# Reading mutations in a minibinder against an Elizabethkingia DUF1018 protein

The target, a DUF1018 domain-containing protein from Elizabethkingia: MKPQDELKAVFSHRNPIEIACIISGFTAHRTTMIEELTEKEVQDLLNIYKLKQVEKKKDLQQDEKACKSLRSKILAIAEKEGLKEPNSWEKFNDWMLHSSTLKKSLNKYNLSELKQLLKQMHALKTNNRKSAAKPMTAAWWKKGFENINLN

The starting design, an 84-residue minibinder: SRFRRMQRHILFIVQQLNKLPPKEMKEILDFLNEHVARYDKKGRLILVVTEENLKEVQKLAKKYPNAQPIADRLKKVYEEQLQQ

The two are predicted to dock like this:
Amino acid sequence: MKPQDELKAVFSHRNPIEIACIISGFTAHRTTMIEELTEKEVQDLLNIYKLKQVEKKKDLQQDEKACKSLRSKILAIAEKEGLKEPNSWEKFNDWMLHSSTLKKSLNKYNLSELKQLLKQMHALKTNNRKSAAKPMTAAWWKKGFENINLN
Amino acid sequence: SRFRRMQRHILFIVQQLNKLPPKEMKEILDFLNEHVARYDKKGRLILVVTEENLKEVQKLAKKYPNAQPIADRLKKVYEEQLQQ
Repeated sequence: MKPQDELKAVFSHRNPIEIACIISGFTAHRTTMIEELTEKEVQDLLNIYKLKQVEKKKDLQQDEKACKSLRSKILAIAEKEGLKEPNSWEKFNDWMLHSSTLKKSLNKYNLSELKQLLKQMHALKTNNRKSAAKPMTAAWWKKGFENINLN
Repeated sequence: SRFRRMQRHILFIVQQLNKLPPKEMKEILDFLNEHVARYDKKGRLILVVTEENLKEVQKLAKKYPNAQPIADRLKKVYEEQLQQ
């Protein structure tokens, strides 16, 4: 495969004027055409934009990983607070649709929305602990002691 | 040639795009890619300017005065197309 053809493939998902802007900026406004690039310029652009593709994939993977972590934390709180039963989704899904921050299923929340939902879950947990006047158990005693000044 | 003149128009417009603030550049870029940018028979970038898209870019230039040179150049491309 010729290096120019490889560079066209690397740019294949970009809009035509965007490609022209990249080529013009890289060549100090000498040209907008890939066909007019020197071999060195083609190789330099390939190196730059292949690296950018790897960085973009890595960032998307990190965002997906962060979302998975946040969903796990939200589910853990929901189970502890009685919003979700261990082997059933019906109660939790109902709560998500009617009471959660954005009133949609958990899998529809993006990263920023999941952070906000986690704040709601922590607030729910805190309020439940304040209301917990319960018989003397080790778990009850530890909750009262650890959570007295969460606000 | 006609093709080289078209490439000089594209080069000028691209230089002007690079001078715009990012929000203005994105809006003008999106307009040009959707309505003006085309590929010729050999797969090369050209501009096709209609009366309708010229009116729209003139509205954008009123909204974003720094884009006026782009609108002026597209008017020149339009006038050259009428002479063909």

The site spans the target's helical stretch from P16 to G25, the loop from H29 to M33, nearby E36, and residues between W89 and K108. At the start, binder helix 1 lies against target A20, C21 and the loop, with binder R4 forming a salt bridge to E36. Binder helix 2 and two strands gather around target P16 and I17.

All structures and changes in binding here come from a computer model's assessment of predicted interfaces, not from measurement. Each candidate is compared with the parent, the best design so far. Mutations are always in the binder.

## Candidate 1

Problem: What does L29->K, in helix 2, do to binding?

Solution: The candidate is predicted to bind more tightly and becomes the parent. Leucine packs against target I17 and E18, while lysine keeps only I17. Binder L32 picks up I17 as L45 lets go of it. A positive charge near acidic E18 may help, though no salt bridge appears.

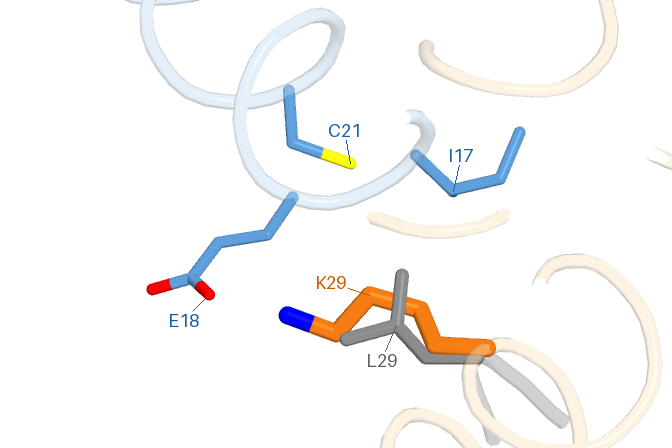
L29->K beside target I17, E18 and C21, with the old side chain gray, the new one orange and target residues blue. These views use one predicted model apiece and draw its polar contacts as dashes; the description keeps to bonds found in a majority of the models.

## Candidate 2

Problem: How do N18->F in helix 1 and K26->E in helix 2 fare together?

Solution: Predicted binding is tighter, and both carry forward. N18 only grazes target C21 and H29, whereas the larger, nonpolar phenylalanine rests against both. Position 26 has no stable contact before or after, so the ring is the likelier cause, although the pair is not separated.

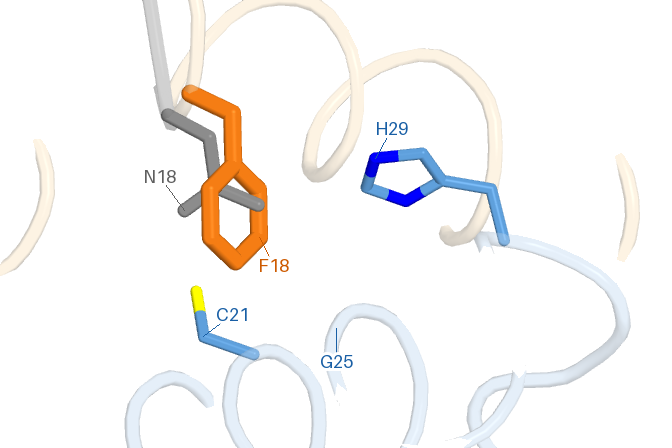
N18->F with target C21, G25 and H29.

## Candidate 3

Problem: Does the charge reversal K76->E, in helix 4, matter?

Solution: Predicted binding is essentially unchanged, and the parent stays. Neither residue holds a contact with the target, which probably explains why the charge makes so little difference.

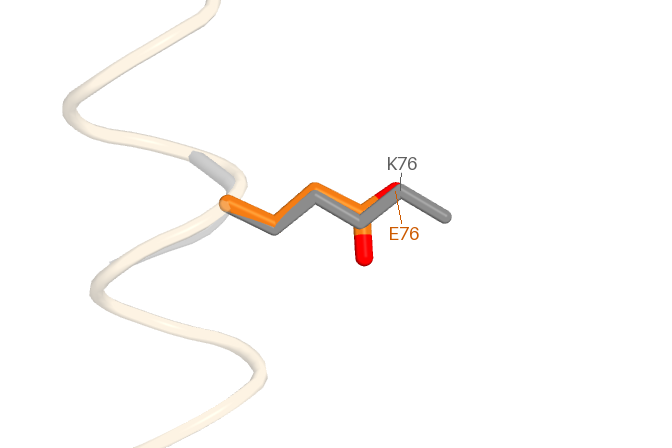
K76->E, with no target residue near enough to draw.

## Candidate 4

Problem: What follows from F3->M and Q15->R in helix 1, plus H35->N in helix 2?

Solution: This candidate is predicted to bind more weakly and is set aside. F3 lies against target M33, a contact methionine does not keep. Arginine at 15 still meets target H29, and position 35 stays out of contact. Losing the aromatic ring is a plausible cause, but is not isolated here.

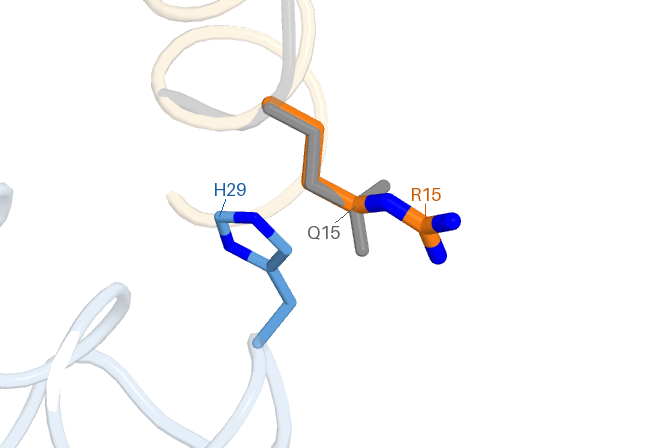
Q15->R with target H29.

## Candidate 5

Problem: What is the effect of A37->F, in strand 1?

Solution: The model predicts much weaker binding, so the parent stands. Alanine fits against target P16 and I17; phenylalanine touches only I17. Binder L17 gains contact with I17, but binder N33 loses its hydrogen bond to that residue's backbone. The ring seems too bulky for this close approach.

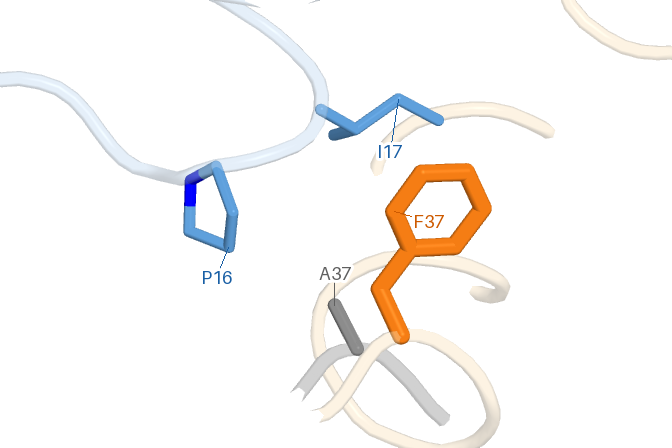
A37->F with target P16 and I17.

## Candidate 6

Problem: How does the binder respond to Q7->M in helix 1, K29->L in helix 2 and R44->K in strand 2?

Solution: It is predicted to bind far more weakly, and none is kept. Methionine adds target E36 to glutamine's contact with M33. Leucine packs against I17, which K29 only brushes in this comparison, and position 44 loses a faint touch on E35. Binder F18 gains hydrogen bonds to E90 and N93, while A37 leaves P16. Undoing the first candidate's mutation may contribute, but these contacts do not explain so large a drop.

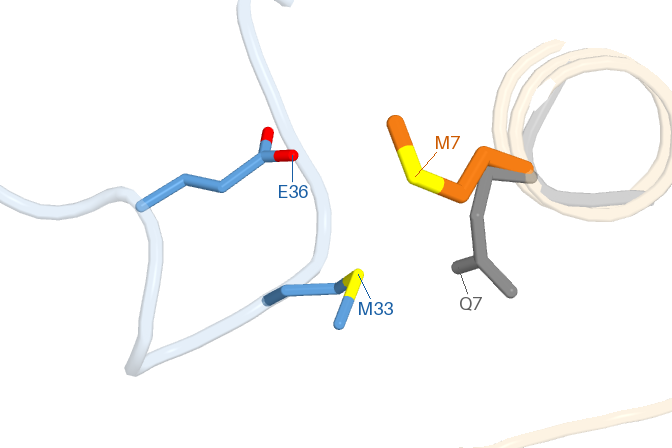
Q7->M with target M33 and E36, the old binder laid onto the new pose.

## Candidate 7

Problem: What happens with I10->Q in helix 1 and Y39->W and L45->W in the strands?

Solution: Weaker binding is predicted, and the parent is retained. Both tryptophans keep target P16. W39 adds I19, while W45 adds I17, A20 and T32, hydrogen-bonding to the last. Binder R44 also settles against M33 and E35. However, polar Q10 only skims T32, where isoleucine sat firmly. That loss or crowding by the rings may outweigh the added contacts.

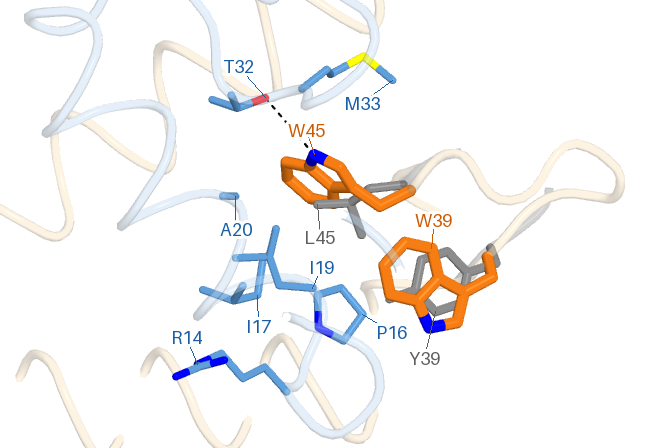
L45->W and Y39->W with target P16, I17, I19, A20 and T32, among others.

## Candidate 8

Problem: What does R44->N, in strand 2, do alone?

Solution: The candidate is predicted to bind about as tightly as the parent, which remains in place. Arginine just reaches target E35, and asparagine makes no lasting contact. That marginal touch appears dispensable.

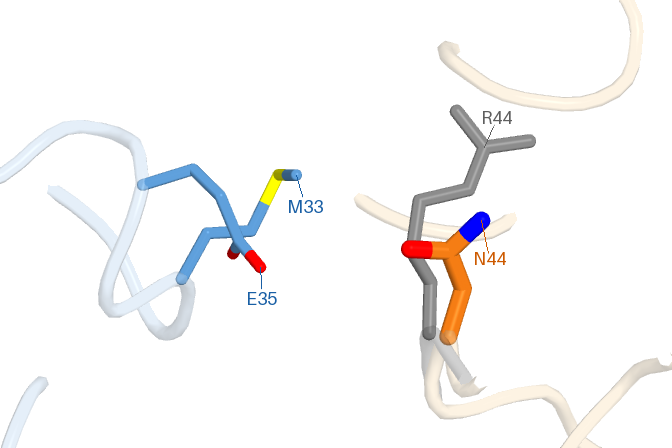
R44->N with target M33 and E35.

## Candidate 9

Problem: How do M25->E and N33->K, both in helix 2, affect binding?

Solution: Predicted binding is much weaker, and both are dropped. N33 packs against target N15 and I17 and hydrogen-bonds to the I17 backbone; lysine retains only N15. Glutamate loses methionine's light touch on C21, and binder A37 leaves P16. Asparagine's short amide probably suits the backbone bond, though either mutation could be responsible.

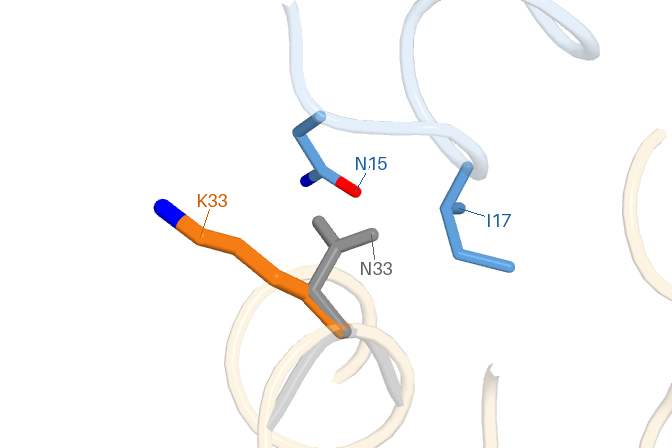
N33->K with target N15 and I17, the old binder laid onto the new pose.

## Candidate 10

Problem: What comes of L11->H, in helix 1?

Solution: The design is predicted to bind more weakly, so leucine stays. Leucine nestles along the target loop from H29 to T32. Histidine gains a hydrogen bond to the H29 backbone but loses R30. Nonpolar fit seems worth more here than the new bond.

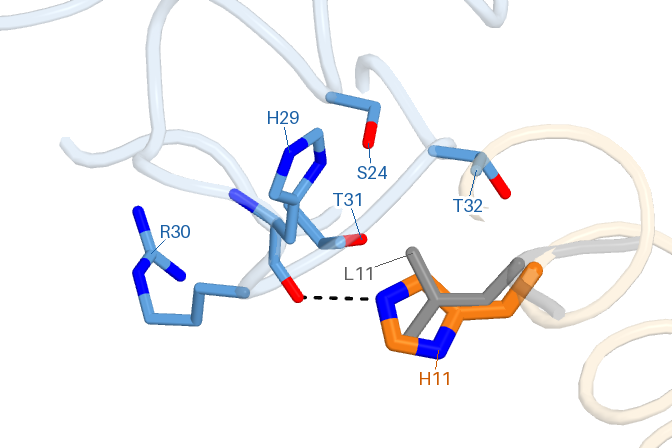
L11->H with target S24 and H29 through T32.

## Candidate 11

Problem: What do L32->F in helix 2 and R44->P in strand 2 do together?

Solution: They give weaker predicted binding and are not kept. Phenylalanine meets target I17 just as leucine does, proline loses the faint E35 contact, and binder A37 slips off P16. Since asparagine is tolerated at 44, losing arginine is an unlikely cause. Proline may distort the strand, or the ring may crowd I17.

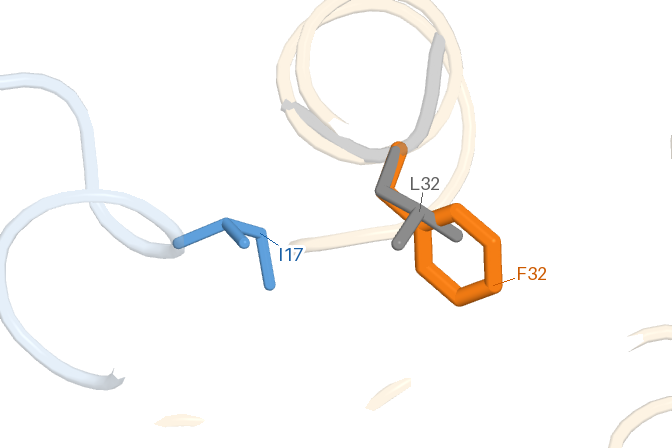
L32->F with target I17.

## Candidate 12

Problem: What is the outcome of M25->F in helix 2, with K75->M and K76->E in helix 4?

Solution: The candidate is predicted to bind more tightly and becomes the parent, with all three mutations. M25 only grazes target C21, whereas phenylalanine packs against C21, L97 and S105, bridging distant parts of the target's sequence. Binder F18 gains packing on E90 and backbone hydrogen bonds with E90 and N93. Positions 75 and 76 make no stable contact, and K76->E alone was neutral. F25 is thus the likely contributor, though M75 cannot be excluded.

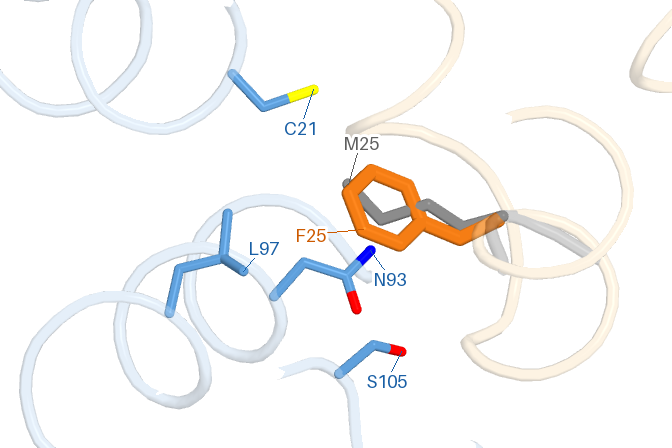
M25->F with target C21, N93, L97 and S105, the old binder laid onto the new pose.

## Candidate 13

Problem: How do R4->E and I10->R in helix 1 fare with K23->A in helix 2?

Solution: Binding is predicted to be far weaker, and the parent holds. Glutamate at 4 loses the salt bridge to target E36 and may repel it. Arginine at 10 swaps packing on T32 for a hydrogen bond, and position 23 still just brushes N107. A new hydrogen bond from binder Q7 to E36 apparently cannot compensate.

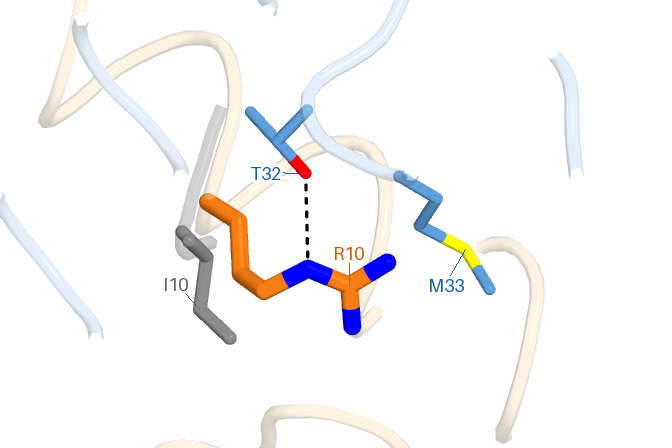
I10->R with target T32 and M33.

## Candidate 14

Problem: What results from L11->R in helix 1, P21->M in the following loop and N33->F in helix 2?

Solution: The model expects much weaker binding, so all are discarded. Of the target loop, R11 keeps only T32. Methionine loses proline's contact with target W89. F33 touches N15 and P16 but has no side-chain donor for the I17 backbone. Binder L45 regains I17, while F18 loses its hydrogen bonds to E90 and N93. Any of these losses could matter.

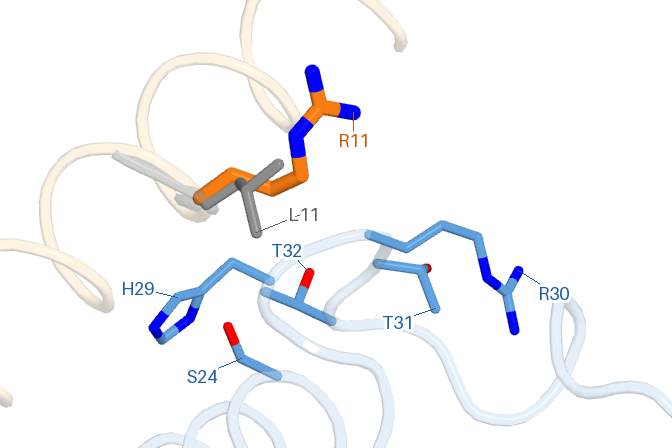
L11->R with target S24 and H29 through T32.

## Candidate 15

Problem: What do K19->R in helix 1 and L45->Q in strand 2 bring?

Solution: The pair is predicted to bind much more weakly and is left behind. Position 19 loses a slight touch on target W89. Glutamine keeps leucine's contact with P16, bonds to its backbone and reaches A20; binder Y39 bonds to the R14 backbone. Yet binder F18 loses G25 and E90. The new polar contacts may come at the cost of a shifted fit.

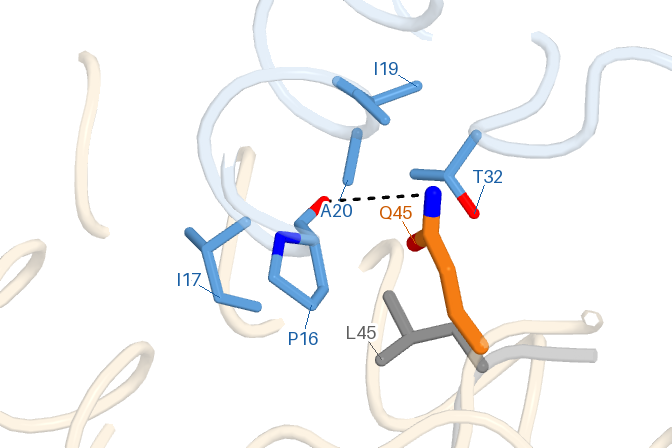
L45->Q with target P16, I17, I19, A20 and T32.

## Candidate 16

Problem: How does the design fare with L11->Y and Q15->V in helix 1, plus K23->R in helix 2?

Solution: Far weaker binding is predicted, and the parent is unchanged. Like histidine, Y11 bonds to the target's H29 backbone and gives up R30. Valine at 15 keeps H29, while position 23 loses its light touch on N107. Binder I10 leaves T32 and F18 leaves E90, suggesting that helix 1 is displaced, perhaps by the larger tyrosine.

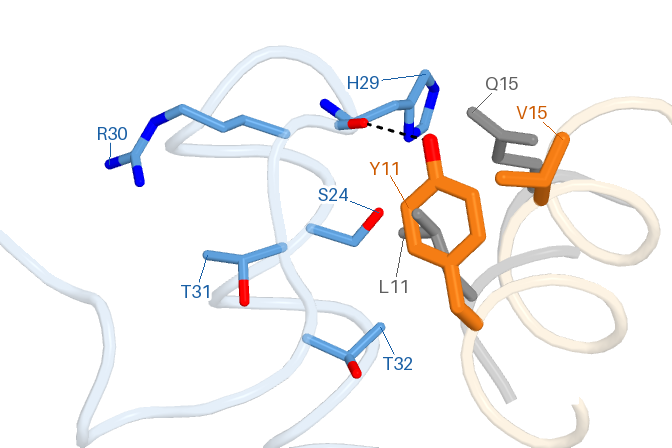
L11->Y and Q15->V with target S24 and H29 through T32.

## Candidate 17

Problem: What is the effect of Q7->L in helix 1, D30->E in helix 2 and L47->K in strand 2?

Solution: This candidate is predicted to bind much more weakly and is not adopted. In the parent, Q7 rests on target M33, D30 forms a salt bridge with K108, and L47 grazes I17. The model cannot place the mutated binder reliably, so its contacts are unknown and the cause stays open.

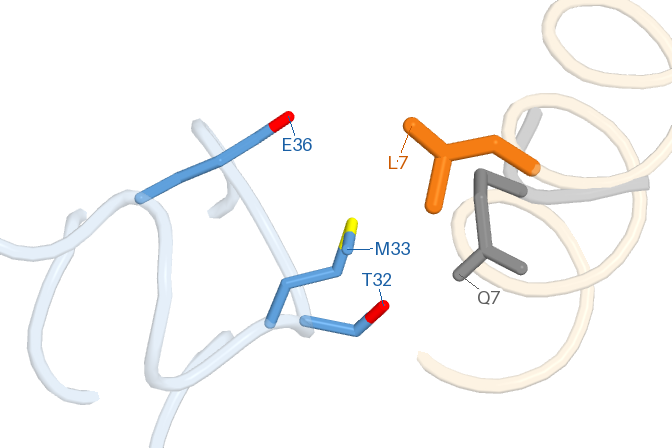
Q7->L with target T32, M33 and E36, the variant laid onto the earlier design's pose.

## Candidate 18

Problem: What does F3->K, in helix 1, change?

Solution: Predicted binding is weaker, so phenylalanine stays. Lysine fails to hold target M33, as methionine did, and binder F18 loses G25 and E90. This single mutation supports the idea that a ring against M33 steadies helix 1.

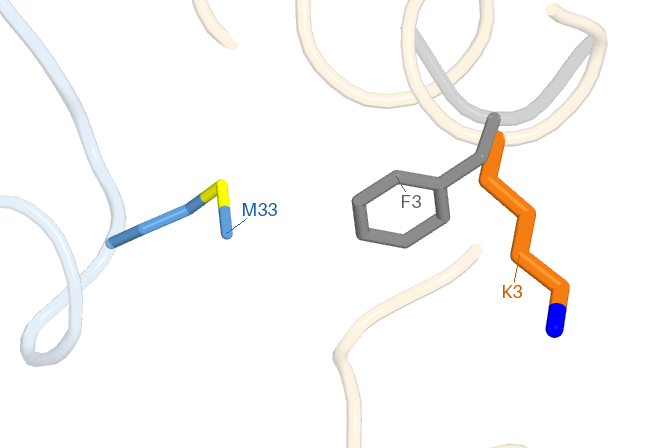
F3->K with target M33.

## Candidate 19

Problem: How does A37->K, in strand 1, turn out?

Solution: It is predicted to bind far more weakly, and the parent is kept. Lysine still touches target P16 and I17, but binder F18 loses its packing on E90 and its bonds to E90 and N93. Phenylalanine and lysine differ in chemistry yet give similar outcomes here, which points to size as the problem.

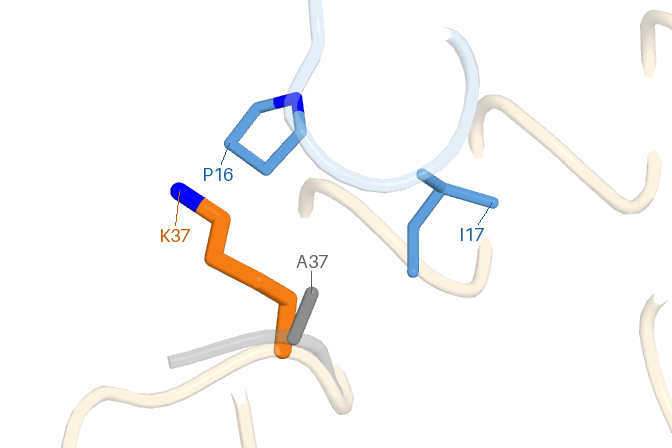
A37->K with target P16 and I17.

## What this target wants

Candidate 12 is the best design overall. It carries N18->F, M25->F, K26->E, L29->K, K75->M and K76->E, and is predicted, with a confidently modelled interface, to bind much more tightly than the start.

Its sequence: SRFRRMQRHILFIVQQLFKLPPKEFEEIKDFLNEHVARYDKKGRLILVVTEENLKEVQKLAKKYPNAQPIADRLMEVYEEQLQQ

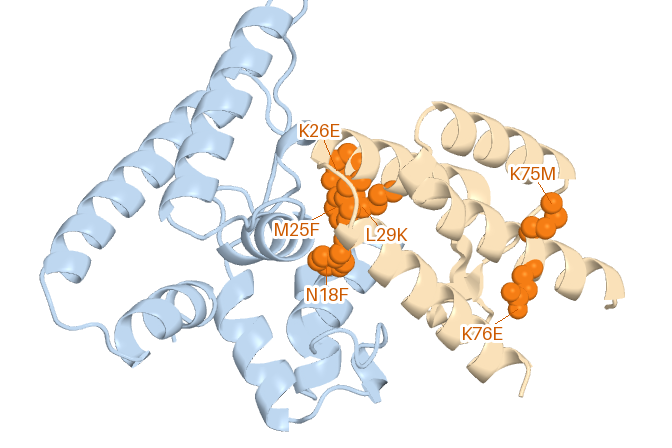
The final complex, with the target pale blue, the binder pale orange and side chains that differ from the start as orange spheres.

The predictions favor aromatic rings at binder positions 18 and 25, linking target C21 to the region around L97, although neither mutation is tested alone. Nearby, binder P21 and P22 rest on target W89, E26 now hydrogen-bonds to S105, and D30 pairs with K108.

Along the target's H29 to M33 loop, they favor nonpolar packing from binder F3, I10 and L11, with positive R4 facing target E36. Around target P16 and I17, they favor a small A37, the amide of N33 for the backbone bond, leucines at 32 and 45, and lysine over leucine at 29. Positions 44 and 76 tolerate the single changes tried.

The predictions argue against bulk at 37, a negative charge facing E36, and trading snug nonpolar packing for a hydrogen bond. Added contacts in one place often coincide with losses in another, so judge each mutation across the whole interface.